A nanobody against a bacterial decarboxylase

Our starting design is a nanobody that sits against a largely helical patch of 2-oxo-4-hydroxy-4-carboxy-5-ureidoimidazoline decarboxylase from Micrococcales.

Here is the target: MDLIEFDRLPAGEARDVVRPCLDVDRWIDTVVAGRPFESVAAAAEFARTAASPLQPQEIDAALAHHPRIGEKAEGDSAEAAHSSREQAGLGALETDVEERLRAGNAAYEERFDRVFLIRAAGRTPAEILSELDRRMANSDDEEIAEVGAQLIEIAVIRLEGILS

And here is the starting binder: QVQLQESGGGLVQAGGSLRLSCAASGISISRFLMAWYRQTPGKQRERIAIIKTDGVPFYVDSVKGRFTISRDDAKNTMYLQMNSLIPEDTAVYYCNLLSARGGTLEDFWGRGTQVTVSS

We number straight along each chain, without an antibody numbering scheme. Nothing here comes from the bench: structures and outcomes alike are computed.

The binder's L33, in CDR1, rests on target T30. From CDR2, I50 and F58 lie against target F46, with F58 also touching E45, while K52 spans the target's T30, F46 and A50 and hydrogen-bonds to T49. In the framework, R47 hydrogen-bonds to the target backbone at G34 and P36, and K64 forms a salt bridge with E45. This design begins as the current lead.

1. We start with L33H, replacing the leucine on target T30. With this mutation, the binder is predicted to bind far worse, so we leave it behind. No reliable pose emerges. A polar ring is probably a poor substitute for a greasy side chain here.

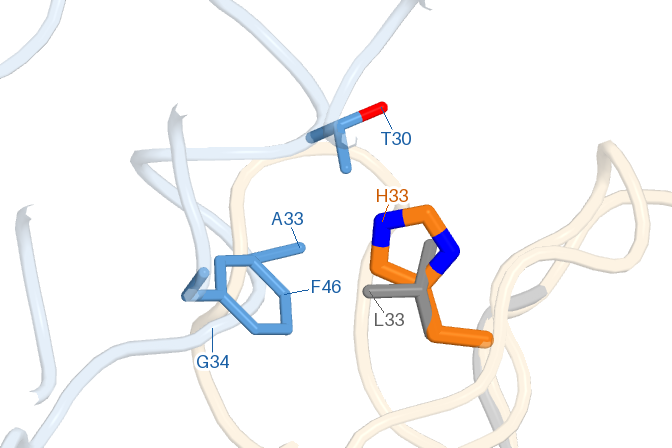
L33H laid onto the earlier pose near target T30, A33 and F46, with the old side chain gray, the new one orange and target residues blue. Only one of the repeated predictions is pictured each time, with dashes for its possible hydrogen bonds; a bond that most other predictions lack is treated as absent in the text.

2. L98F changes a CDR3 leucine that grazes target A33. Versus the current lead, this mutant is probably the weaker binder, and we drop it. It cannot be placed with confidence; perhaps there is too little room for a rigid ring.

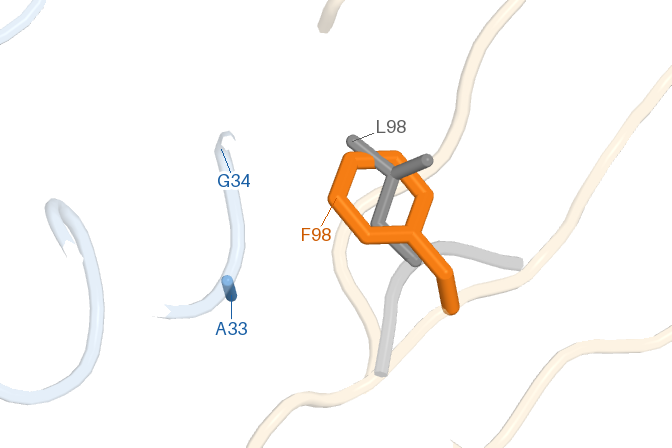
L98F laid onto the earlier pose near target A33 and G34.

3. Next come K52L and D54N, in CDR2. The lysine lies across target T30, F46 and A50 and bonds to T49; the aspartate just brushes target S52. Carrying both, the binder is predicted to bind better and becomes the current lead. L52 packs against F46 and T49, N54 skims T49 and S52, and the binder's A100 now meets target A33. Leucine may suit this largely nonpolar surface better than a charged lysine, though either mutation could be responsible.

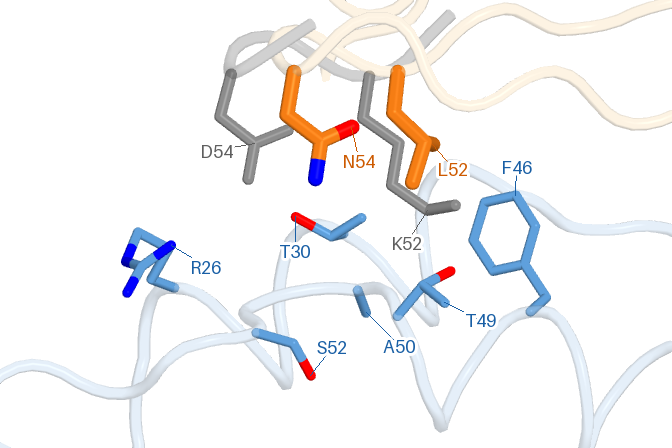
K52L and D54N, with target T30, F46, T49, A50 and S52.

4. In CDR3, A100I replaces an alanine against target V32 and A33, and D107E an aspartate with no lasting contact. Together they are a computed improvement, and we keep both. I100 lies against D29 and A33, E107 stays clear, and the binder's L33 loses T30. The larger hydrophobic side chain plausibly covers more of the helix, but it is not tested alone.

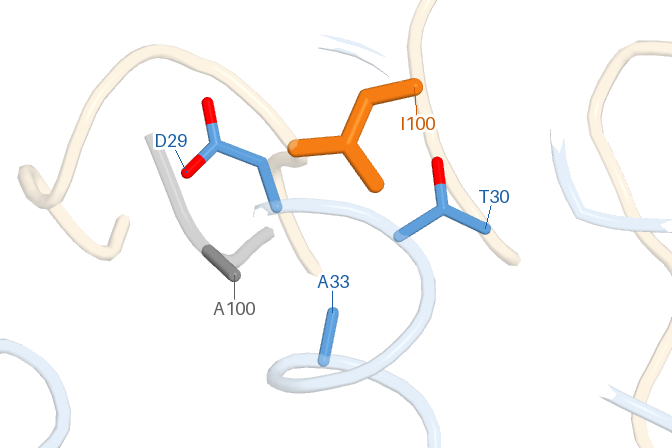
A100I, with the old binder laid onto the new pose, beside target D29, T30 and A33.

5. Now take I100V and R101S, where the isoleucine touches target D29 and A33 and the arginine grazes D29. The predicted verdict is neutral, so the current lead stays. V100 holds only D29, S101 still grazes it, and the binder's L33 regains T30. The lost and recovered packing may offset each other.

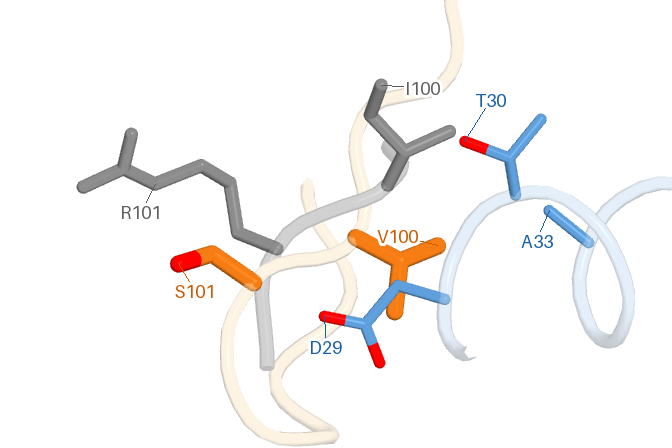
I100V and R101S, with target D29, T30 and A33.

6. L98E alters a leucine now resting on target A33, and G102M a glycine at the fringe of target R15 and D29. If both are made, we expect much worse binding, so neither is kept. There is no dependable pose. Burying a carboxylate could be costly, as could giving up glycine's flexibility.

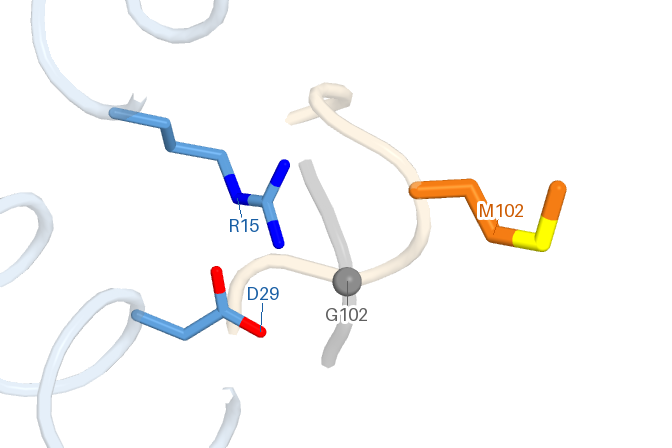
G102M beside target R15 and D29.

7. With L33F and G102E, we change the binder's leucine against target A33 and that same glycine near R15 and D29. This mutant is probably a far weaker binder than the current lead, and we discard it. Its pose is unresolved. Histidine also fares badly at binder position 33, so rings may fit poorly there, although G102E clouds the comparison.

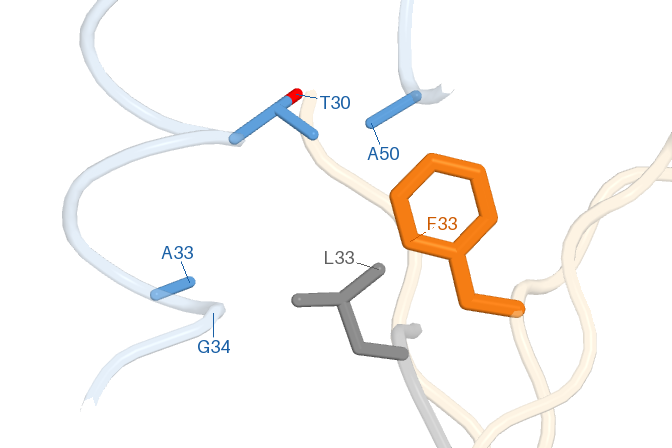
L33F among target T30, A33, G34 and A50.

8. I50N replaces the isoleucine on target F46, and G102K the glycine bordering target R15 and D29. Carrying these, the binder is modelled as binding far worse, and the current lead stands. No convincing pose forms. An amide is likely a poor partner for the F46 ring, but the lysine may share the blame.

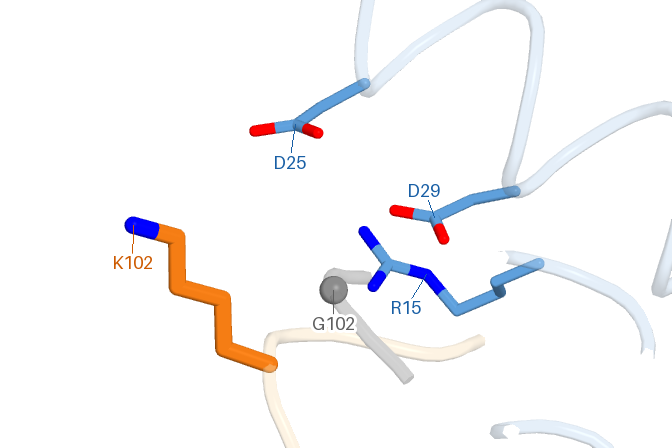
G102K laid onto the earlier pose near target R15, D25 and D29.

9. L52K returns lysine to the site against target F46 and T49, while G102D changes the glycine near R15 and D29. The pair is a predicted setback and is dropped. K52 packs on T30 and F46 and hydrogen-bonds to T49 and the F46 backbone, and F58 gains target A42. D102 forms a salt bridge with R15 but sits near the like-charged D25. That repulsion, or the cost of stripping water from charged groups, may outweigh the new bonds.

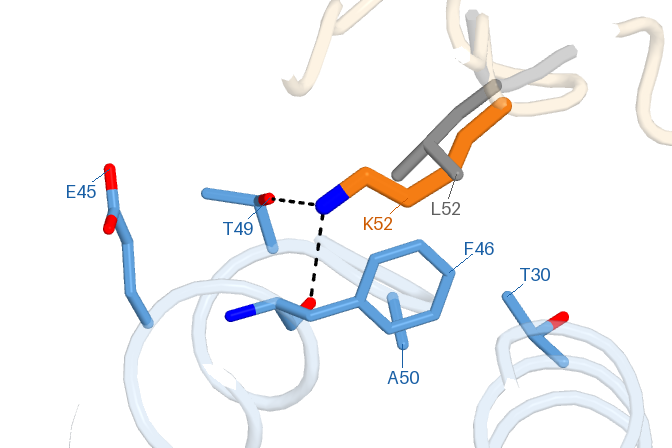
L52K with target T30, E45, F46, T49 and A50.

10. S99R changes a CDR3 serine that has no steady hold on the target. The computed verdict is favorable, giving us a new lead. R99 has no steady hold either, though the binder's L33 returns to T30. Its contacts do not explain the gain; it may shape the loop or be drawn toward this acidic target from a distance.

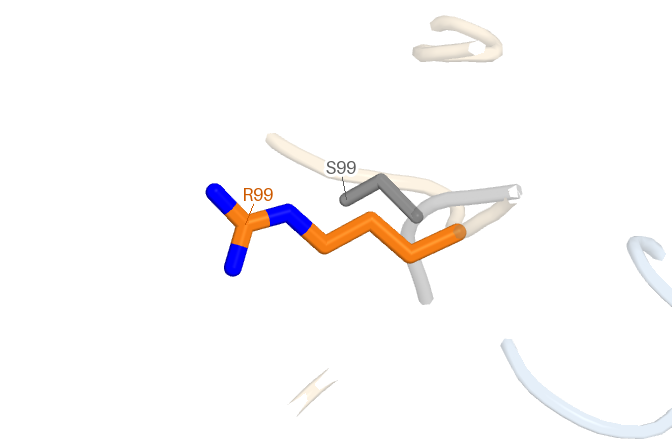
S99R, with no target residue close enough to draw.

11. M34L changes a CDR1 methionine that stays off the target, and L98G a leucine that grazes target A33. If we make both, the binder is predicted to bind better, so this becomes the current lead. Neither new residue makes lasting contact, but L52 picks up T30. Less bulk at 98 might let the binder settle closer, consistent with the earlier phenylalanine and glutamate mutants, although M34L could also contribute.

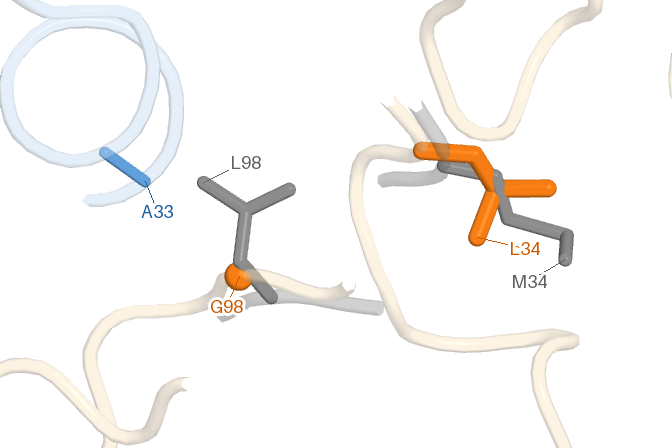
L98G and M34L, with target A33.

12. Next are R99D and L105V, whose old side chains lightly touch target A33 and A11, respectively. Versus the current lead, this is probably a much weaker binder, and we set it aside. D99 makes no stable contact, V105 still brushes A11, and L52 loses T30. Given the result with S99R, positive charge may be preferred at 99, but the valine's part is unknown.

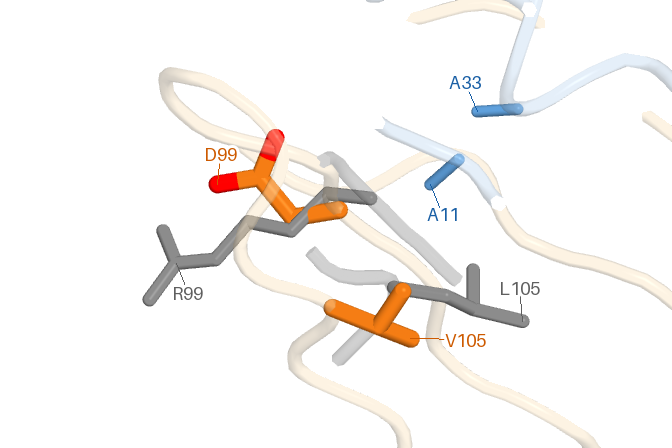
L105V and R99D, with target A11 and A33.

13. L52M replaces the leucine on target T30 and F46, and I100M the isoleucine on target D29, V32 and A33. Carrying both, the binder is expected to bind much like the current lead, which stays. M52 lies on F46, T49 and A50. M100 keeps the old partners and reaches A11 and R15, while L105 gains A33. The wider reach may be offset by the cost of immobilizing flexible methionines.

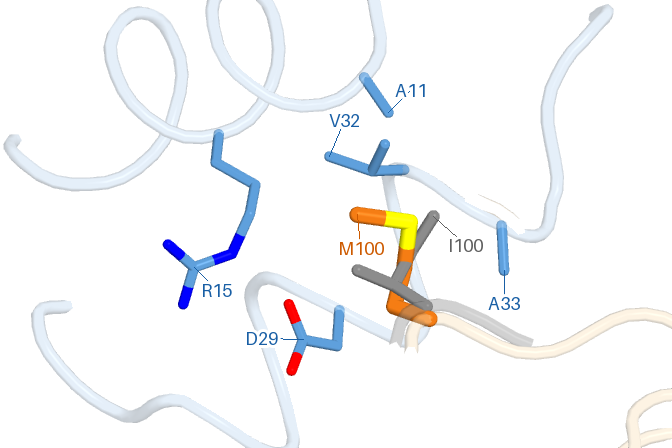
I100M with target A11, R15, D29, V32 and A33.

14. In CDR2, F58W changes the ring against target E45 and F46, and Y59R a tyrosine without steady contact. They amount to a predicted setback, so we keep neither. W58 has the same partners, R59 stays off the target, and L52 adds target A50. These contacts offer no clear reason for the loss.

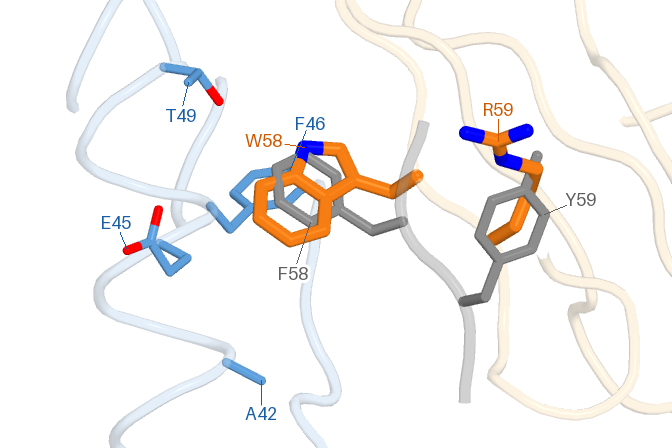
F58W and Y59R, with target A42, E45, F46 and T49.

15. V56T alters a valine on target T49, and T104E a threonine that skims target A11. The modelled verdict is no real change, and the current lead remains. Both contacts persist. Threonine has nearly the shape of valine, and position 104 is probably peripheral enough to tolerate a charge.

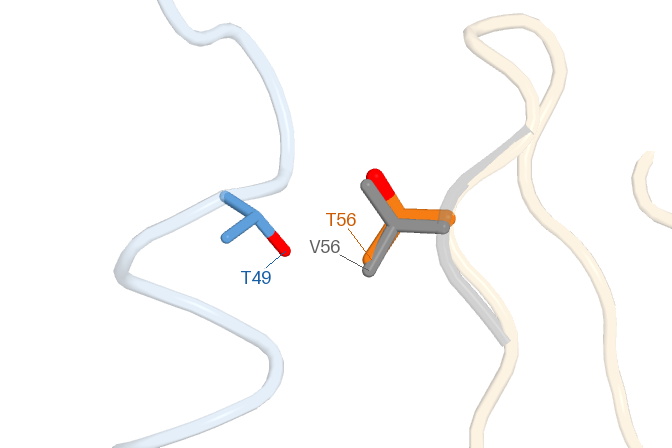
V56T beside target T49.

16. I100P replaces the isoleucine against target D29, V32 and A33, and G103L a glycine skirting target A11, G12 and R15. With these mutations, predicted binding is far worse, and we drop them. No trustworthy pose is found. Proline restricts the backbone and leucine adds bulk, so either might distort CDR3.

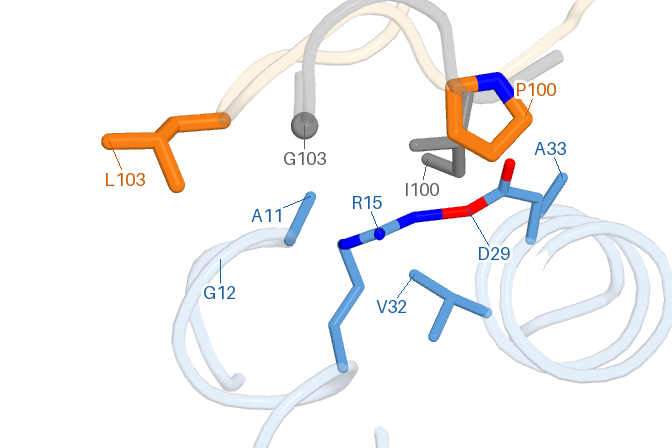
I100P and G103L, with target A11, G12, R15, D29, V32 and A33.

The best design overall is mutant 11, carrying M34L, K52L, D54N, L98G, S99R, A100I and D107E. Its modelled interface is confident, and it is predicted to bind far better than the start.

Its sequence is: QVQLQESGGGLVQAGGSLRLSCAASGISISRFLLAWYRQTPGKQRERIAIILTNGVPFYVDSVKGRFTISRDDAKNTMYLQMNSLIPEDTAVYYCNLGRIRGGTLEEFWGRGTQVTVSS

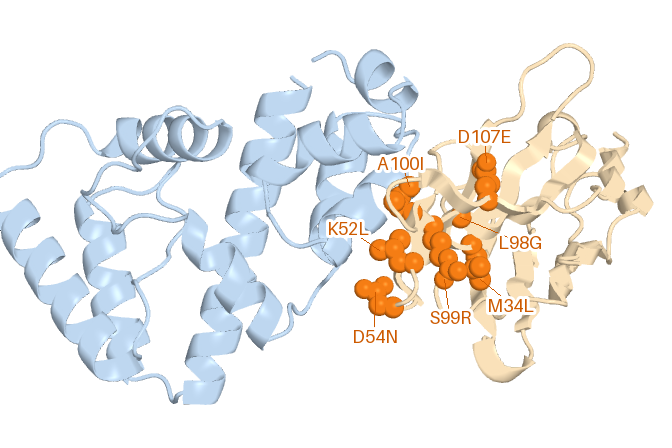
The final complex, with the target pale blue, the binder pale orange and side chains that differ from the start as orange spheres.

So what does this target want? The predictions favor hydrophobic side chains along its helices. The binder's I50, L52 and F58 gather around target F46, its L33 covers target T30 and A33, and its I100 lies over D29, V32 and A33. Methionines at 52 and 100 are tolerated together, and either valine or threonine at 56 serves against T49. Polar support comes from the binder's R47, bonding to the target backbone from G34 to P36, and N54, bonding to the backbone of T49. In the framework, V60 touches target E38, while D61 sits near that same acid, a possible repulsion left untested.

The predictions also favor arginine at binder position 99 and, less certainly, glycine at 98, though neither grips the target. They argue against histidine at 33 and phenylalanine at 98. From paired mutations, and so more tentatively, they discourage phenylalanine at 33, a polar residue at 50, lysine at 52, an acid at 98 or 99, proline at 100, and replacing the glycines at 102 and 103.